# Substitutions in a nanobody against a YdcH family protein

Target, a YdcH family protein from Thaumasiovibrio (possibly a single domain): MLGEKHDLVTDFPHFSERIAEMRQQNADFKEMSQQYDDLDKQIRVLELNDSPISDMAFNRLKKHRAHLKDRLYHMLTH

Starting nanobody, numbered sequentially rather than by an antibody scheme: QVQLVESGGGLVQAEGSLRLSCLVSGDYNEDAYMGWYRQAPGKQREFVARILMDIIKKYADSVRGRFTISKDNSKKTLYLQMGSLQPEDTAVYYCRLDEDPPYWGQGTQVTVSS

Folding the sequences together gives this model.
């Protein structure tokens, strides 16, 4: 069973309407939000399966997820 | 300054195969998403596949199981192996590097005849 979900709407529940708006209005936001949600799911799958990749590679994936989240948050608030 | 140059397109019969290449010139973040997109005449550009760090891969449903994305960081090259090609795969294929702002290649034509 996958771990706790961290997709964009789950992490920013007060922005759910604005996220839906931005996905319709802004192609870059839509693309980036899909990348984020997909990356989060695949990180959770790797955690569940005792990931076969190195700790360093796994940490780089998590760092990229954090960077995407920060960029998306900036677009939501500005 | 980053530039992307696609190659490997051409004319192929249905059920055939092609391998597209995208050469990246310049300094770029190897931990950024790269991907392939395509645009058929009169249609919107659509997502085909993307890859992050040779680990995270995603495909459009229409190509899953037939296409394989990969990259070779030592050659600074992104690949798309296309198998079981059908006429509906006919399009200009574009390479994208997802930085801020994103970079796009010029595109390479793939034509699949019946």
């Amino acid at each position: 069973m996958l771990g706790e979900k961290h997709d964009l709407v789950t992490d920013f529940p007060h922005f759910s309407e604005r996220i839906a708006e931005m996905r319709q209005q802004n192609a870059d936001f839509k693309e980036m939000s899909q990348q984020y949600d997909d990356l989060d799911k695949q990180i959770r799958v790797l955690e569940l399966n005792d990931s076969p990749i190195s700790d360093m590679a796994f940490n780089r994936l998590k760092k990229h997820r954090a960077h995407l989240k920060d960029r998306l948050y900036h677009m939501l608030t500005h | 300054q980053v530039q992307l140059v696609e190659s490997g397109g051409g004319l192929v019969q249905a059920e055939g195969s092609l391998r597209l290449s995208c050469l990246v010139s310049g300094d770029y973040n190897e931990d950024a998403y790269m991907g392939w997109y395509r645009q058929a005449p009169g249609k919107q550009r659509e997502f085909v596949a993307r890859i992050l760090m040779d680990i995270i891969k995603k495909y459009a449903d229409s190509v899953r199981g037939r296409f394989t994305i990969s990259k070779d960081n030592s050659k600074k090259t992104l690949y798309l192996q296309m198998g079981s090609l059908q006429p509906e795969d006919t399009a200009v294929y574009y390479c994208r590097l997802d930085e801020d702002p994103p970079y796009w290649g010029q595109g390479t034509q793939v034509t699949v005849s019946s």

All structures and binding outcomes here were computed, and none was measured.

## Trial 1: Y33F and K58R

Y33F in CDR1 and K58R in CDR2 were together predicted to be harmful. The binder's Y33 had packed against target Q35 and H64, while K58 only grazed target D38. The variant could not be placed reliably on the target, and neither substitution could be blamed individually. The starting design remained the reference.

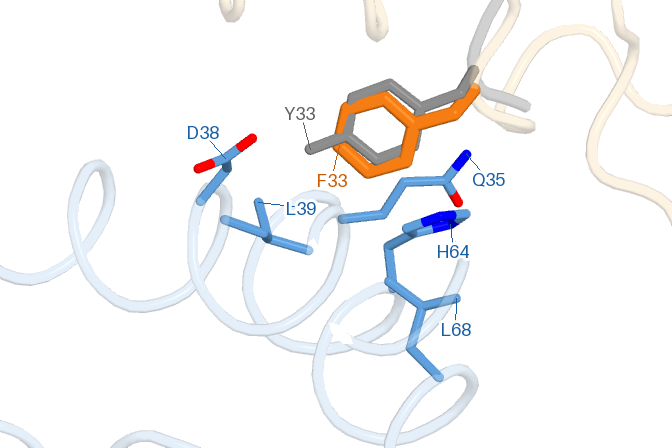
Y33F near target Q35 and H64, with the old side chain gray, the new one orange and target residues blue. The close-ups each come from a single predicted structure, whose polar contacts are dashed; the description keeps to bonds found in a majority of the models.

## Trial 2: P101G and P102F

With P101G and P102F in CDR3, predicted affinity rose. Neither proline had made lasting contact, nor did G101, but F102 lay against target D28 and M32. Binder Y33 also reached target L68, and binder R96 reached E31. Aromatic packing and a more flexible loop could both have contributed. This design became the reference.

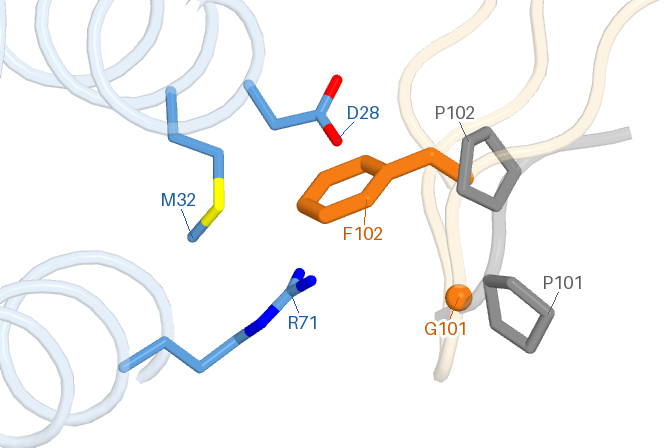
P102F and P101G beside target D28, M32 and R71.

## Trial 3: F102V

F102V ranked lower and was dropped. Valine still touched target D28 but no longer M32, suggesting that reaching this nonpolar side chain mattered. New polar contacts from binder R50 to target Q34 and D38 did not compensate.

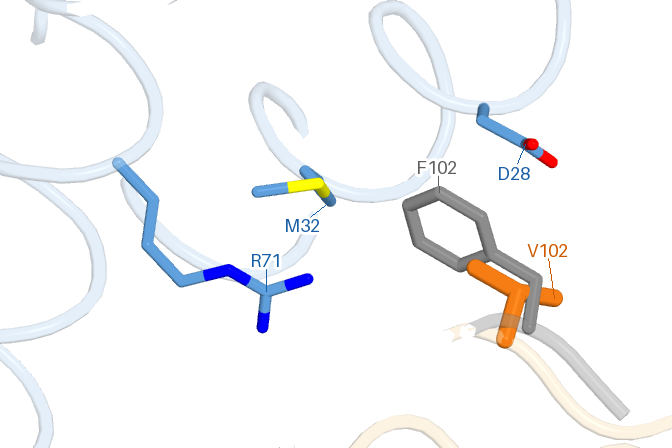
F102V beside target D28 and M32.

## Trial 4: M53S

M53S, in CDR2, was predicted to be severely damaging and was discarded. Methionine had rested on target R60 and L61, whereas the serine variant yielded no dependable complex. A small polar side chain probably could not cover the leucine and the arginine's hydrocarbon stem.

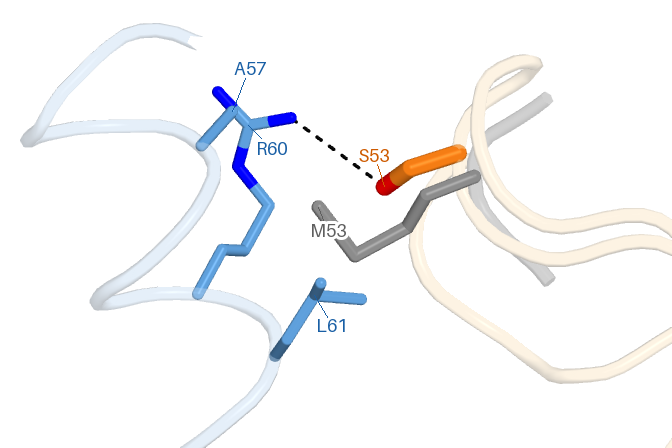
M53S near target A57, R60 and L61.

## Trial 5: I56V

I56V, also in CDR2, increased predicted affinity and became the reference. Isoleucine had packed on target L39, Q42 and L61, and valine traded L61 for D38. Binder R50 gained a salt bridge to D38, while the K57 backbone lost its hydrogen bond to Q42. The shorter side chain may have let the loop settle nearer D38.

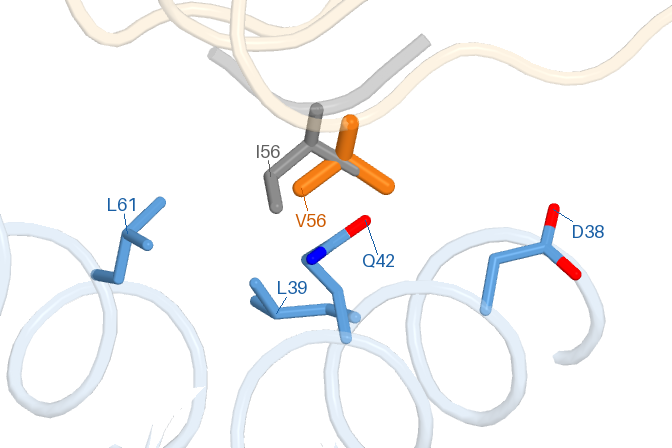
I56V among target D38, L39, Q42 and L61.

## Trial 6: M53F and K58S

M53F and K58S were jointly predicted to be tolerated, leaving the reference unchanged. F53 still covered target R60 and L61, exchanging A57 for H64, and S58 hydrogen-bonded to target D38 where lysine had packed. Binder I55 lost contact with target I53 and L61, so gains and losses may have cancelled.

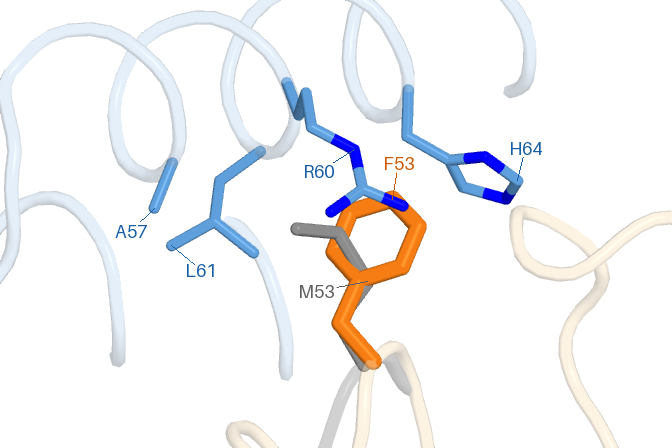
M53F near target R60, L61 and H64.

## Trial 7: F102Y

F102Y lowered predicted affinity sharply and was not kept. Tyrosine packed on target D28 and M32 just as phenylalanine had, so the contacts did not explain the loss. One possibility was the cost of burying a hydroxyl without a partner.

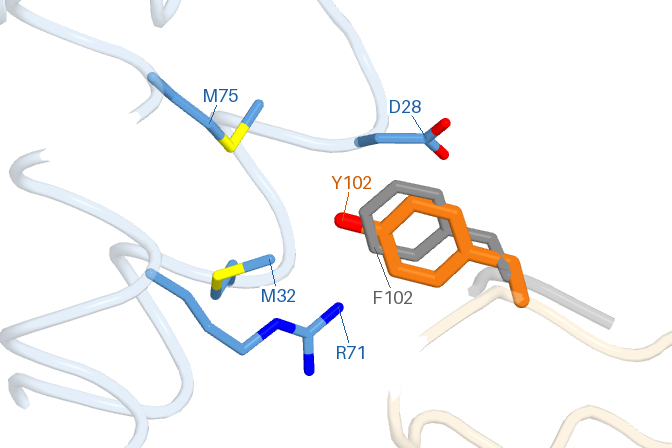
F102Y with target D28, M32, R71 and M75.

## Trial 8: V56I and F102P

V56I and F102P, both returns to starting residues, ranked lower and were dropped. I56 regained target L61 at the expense of D38, and binder R50 lost its D38 salt bridge, reversing trial 5. P102 touched target D28 but missed M32, as valine had. Both substitutions plausibly contributed.

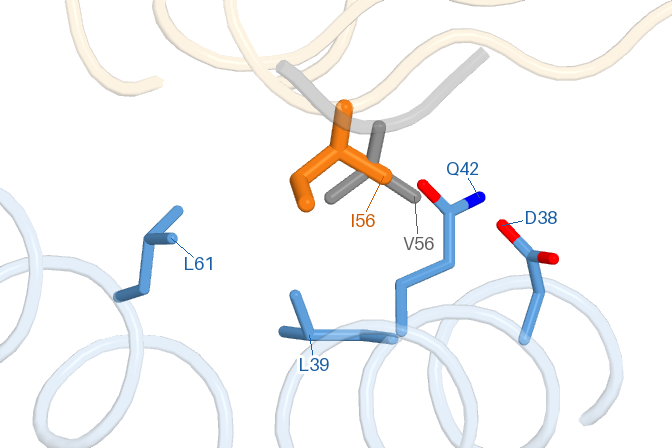
V56I among target D38, L39, Q42 and L61.

## Trial 9: Y33F and I55D

Y33F with I55D, in CDR2, was predicted to be very harmful, and no reliable binding arrangement emerged. In the reference, Y33 hydrogen-bonded to the backbone of target Q35, and I55 packed on target Q42, I53 and L61. Losing the hydroxyl or putting a charge on that largely nonpolar patch could each have been costly. Neither was kept.

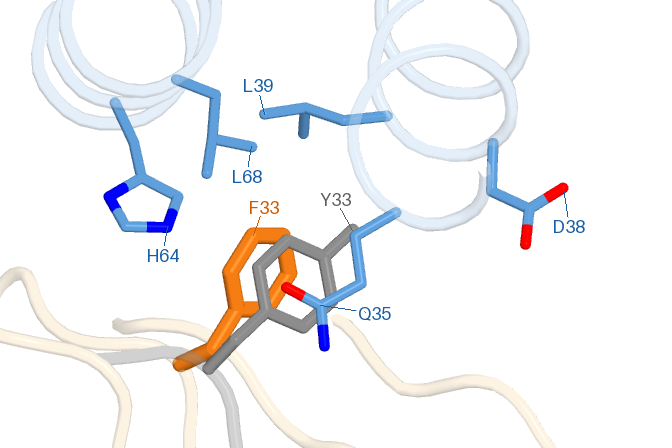
Y33F near target Q35, H64 and L68.

## Trial 10: R50Y

R50Y, in CDR2, ranked far lower and was discarded. Arginine had formed salt bridges with target E31 and D38. Tyrosine kept the packing on Q35 but offered the acids only a hydrogen bond to D38. Although binder K58 now paired with D38, and binder D98 with R71, this acidic stretch appeared to need a positive charge at position 50.

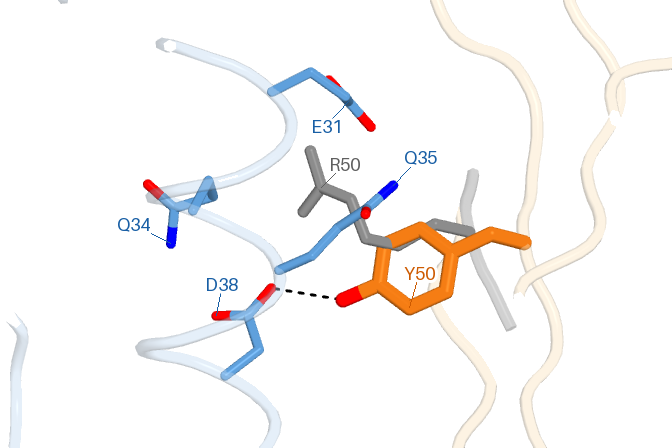
R50Y facing target E31, Q34, Q35 and D38.

## Trial 11: D31E and R96K

With D31E in CDR1 and R96K in CDR3, predicted affinity fell steeply, and the reference stood. Binder E31 preserved aspartate's contacts with target R60 and H64 and added hydrogen bonding to H64. K96 paired with target E31, whereas arginine had paired with D28. Binder R50 lost its salt bridge to target E31, and Y33 its hydrogen bond to Q35. These indirect losses may have mattered, but could not be assigned to either substitution.

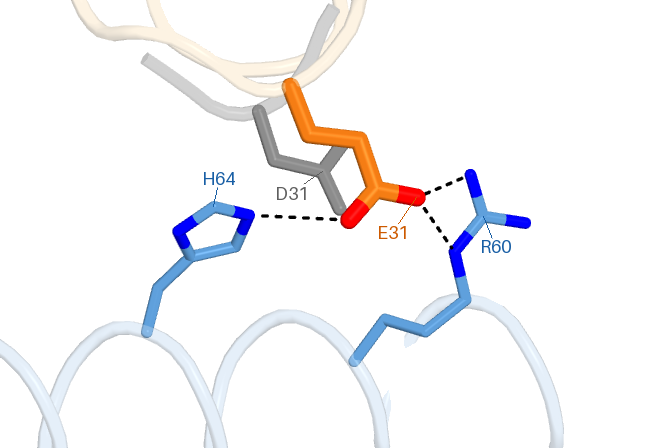
D31E beside target R60 and H64.

## Trial 12: D98S

D98S, in CDR3, decreased predicted affinity and was dropped. Serine kept the hydrogen bond to target Q35 and removed a negative charge close to target E31. That looked favorable, so the contacts left the result unexplained.

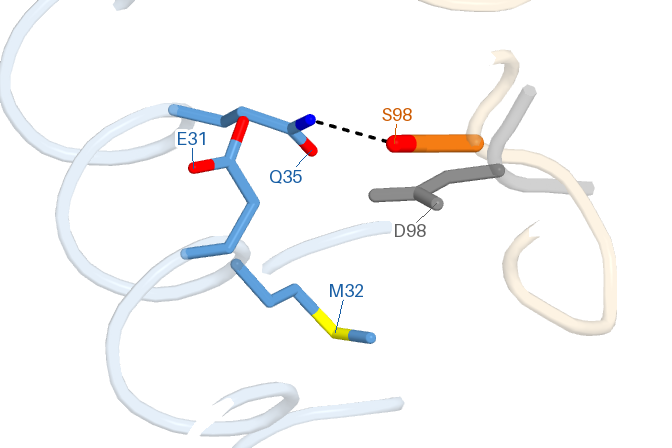
D98S near target E31, M32 and Q35.

## Trial 13: R96Y

R96Y was predicted to be advantageous and became the reference. Tyrosine gave up arginine's salt bridge to target D28, but still packed on E31 and hydrogen-bonded to E31 and Q35. Binder D98 lost its Q35 hydrogen bond and no longer crowded E31, and both D98 and D100 formed salt bridges with target R71. The gain probably reflected this better charge pairing as well as the tyrosine's own contacts.

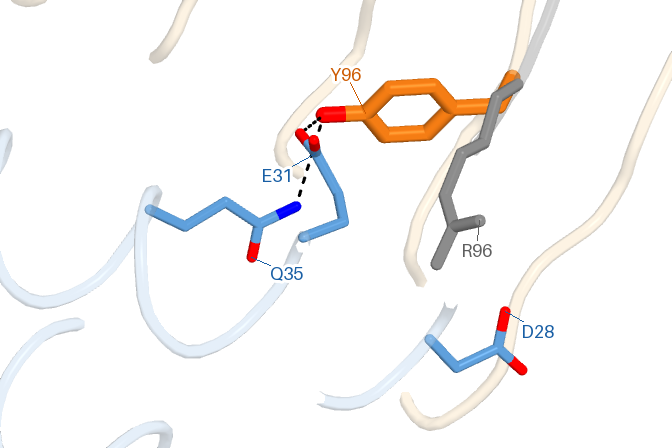
R96Y beside target D28, E31 and Q35.

## Trial 14: G101S

G101S was predicted to be harmless but brought no gain, so glycine stayed. Both residues merely brushed target R71. Binder D100 lost its salt bridge to R71 while D98 regained a hydrogen bond to Q35, apparently an even exchange.

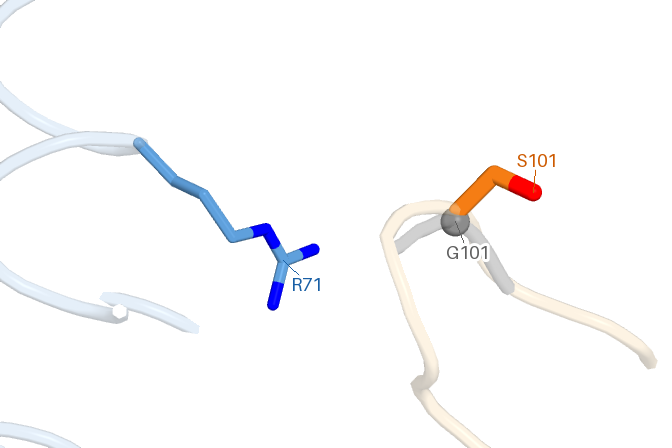
G101S near target R71.

## Trial 15: D100N

D100N, in CDR3, left predicted affinity about level and was not adopted. Asparagine retained the hydrogen bond to target H67 without the salt bridge to R71. The charge seemed dispensable, perhaps because binder D98 already paired with that arginine.

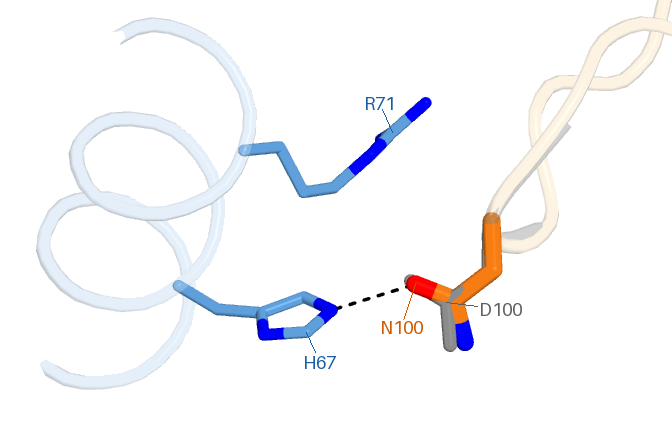
D100N beside target H67 and R71.

## Trial 16: D100I and F102I

D100I with F102I ranked lower and was set aside. I100 lost aspartate's bonds to target H67 and R71, while I102 touched D28 and E31 but fell short of M32. Binder Y96 also lost its hydrogen bond to Q35. The missing M32 contact echoed F102V, although either substitution could have been responsible.

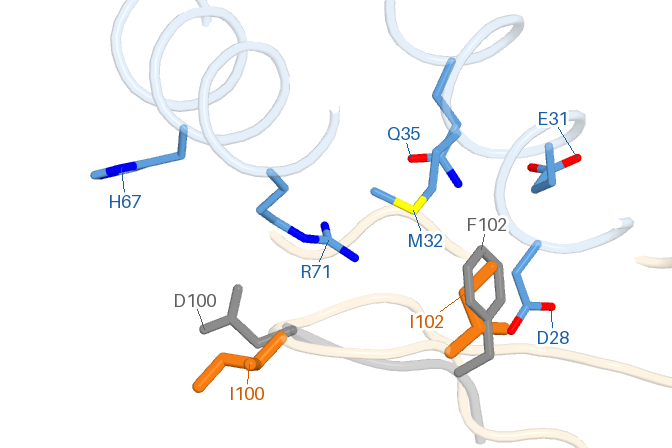
F102I and D100I with target D28, E31, M32, H67 and R71.

## Trial 17: D98L

D98L was predicted to be damaging and was discarded. Leucine packed on target M32 in place of the salt bridge to R71, and binder D100 lost its H67 hydrogen bond and R71 salt bridge. Since serine had also fared worse before D98 paired with R71, aspartate may have helped organize the loop as well.

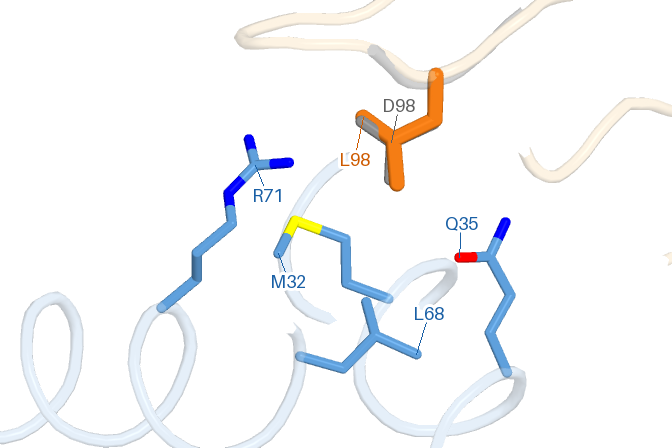
D98L near target M32, Q35 and R71.

## Trial 18: G101P and F102A

G101P and F102A together reduced predicted affinity greatly and were dropped. Neither new residue held a stable contact, so the packing of F102 on target D28, E31 and M32 vanished. Hydrogen bonds from binder Y96 to Q35 and D100 to H67 also disappeared. Lost bulk and a stiffer backbone were both plausible causes.

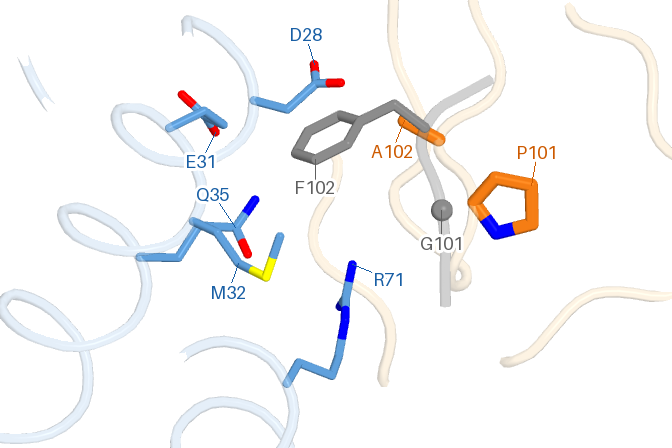
F102A and G101P near target D28, E31, M32 and R71.

## Trial 19: Y33K

Y33K ranked far lower and was discarded. Tyrosine had packed between target Q35 and H64 while hydrogen-bonding to the Q35 backbone, and the lysine variant gave no trustworthy complex. A flexible, charged chain probably could not replace the hydroxyl-bearing ring.

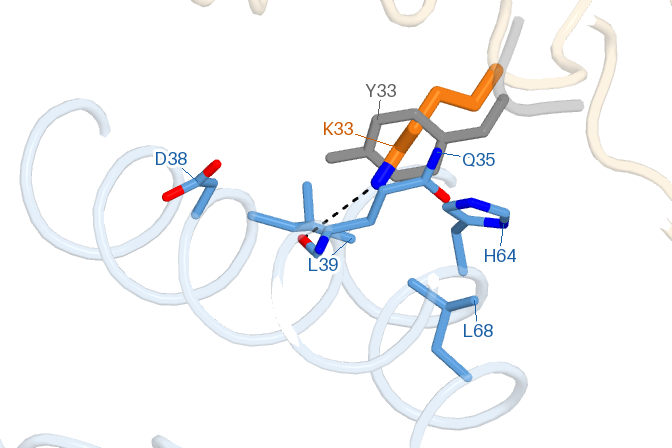
Y33K near target Q35, L39 and H64.

## The final design

The best design was the reference from trial 13, carrying I56V, R96Y, P101G and P102F. It ranked far higher than the start, and its interface was predicted with confidence.

Final sequence: QVQLVESGGGLVQAEGSLRLSCLVSGDYNEDAYMGWYRQAPGKQREFVARILMDIVKKYADSVRGRFTISKDNSKKTLYLQMGSLQPEDTAVYYCYLDEDGFYWGQGTQVTVSS

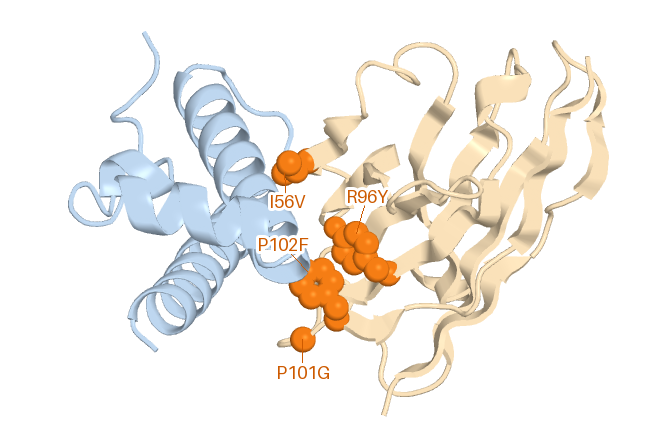
The final complex, with the target pale blue, the binder pale orange and side chains that differ from the start as orange spheres.

## What the predictions favored

The predictions favored nonpolar binder residues over the target patch around L39, I53 and L61: L52, M53, I55 and valine rather than isoleucine at 56. Phenylalanine at 53 was tolerated alongside K58S, whereas serine there was damaging. Binder Y33 suited target Q35 and H64, and every variant replacing it ranked lower, though phenylalanine was never tried alone.

The target's charged residues were best met by binder R50 against E31 and D38, D31 against R60, and D98 against R71. Target E31 also accepted hydrogen bonds from framework Y37 and from Y96, which outperformed arginine. Position 100 took aspartate or asparagine beside target H67, and 101 took glycine or serine.

At binder position 102, the predictions favored phenylalanine reaching target M32, with tyrosine and every smaller residue tried appearing only in lower-ranked designs. The other changes to avoid were lysine at 33, tyrosine in place of the positive charge at 50, and serine or leucine in place of D98.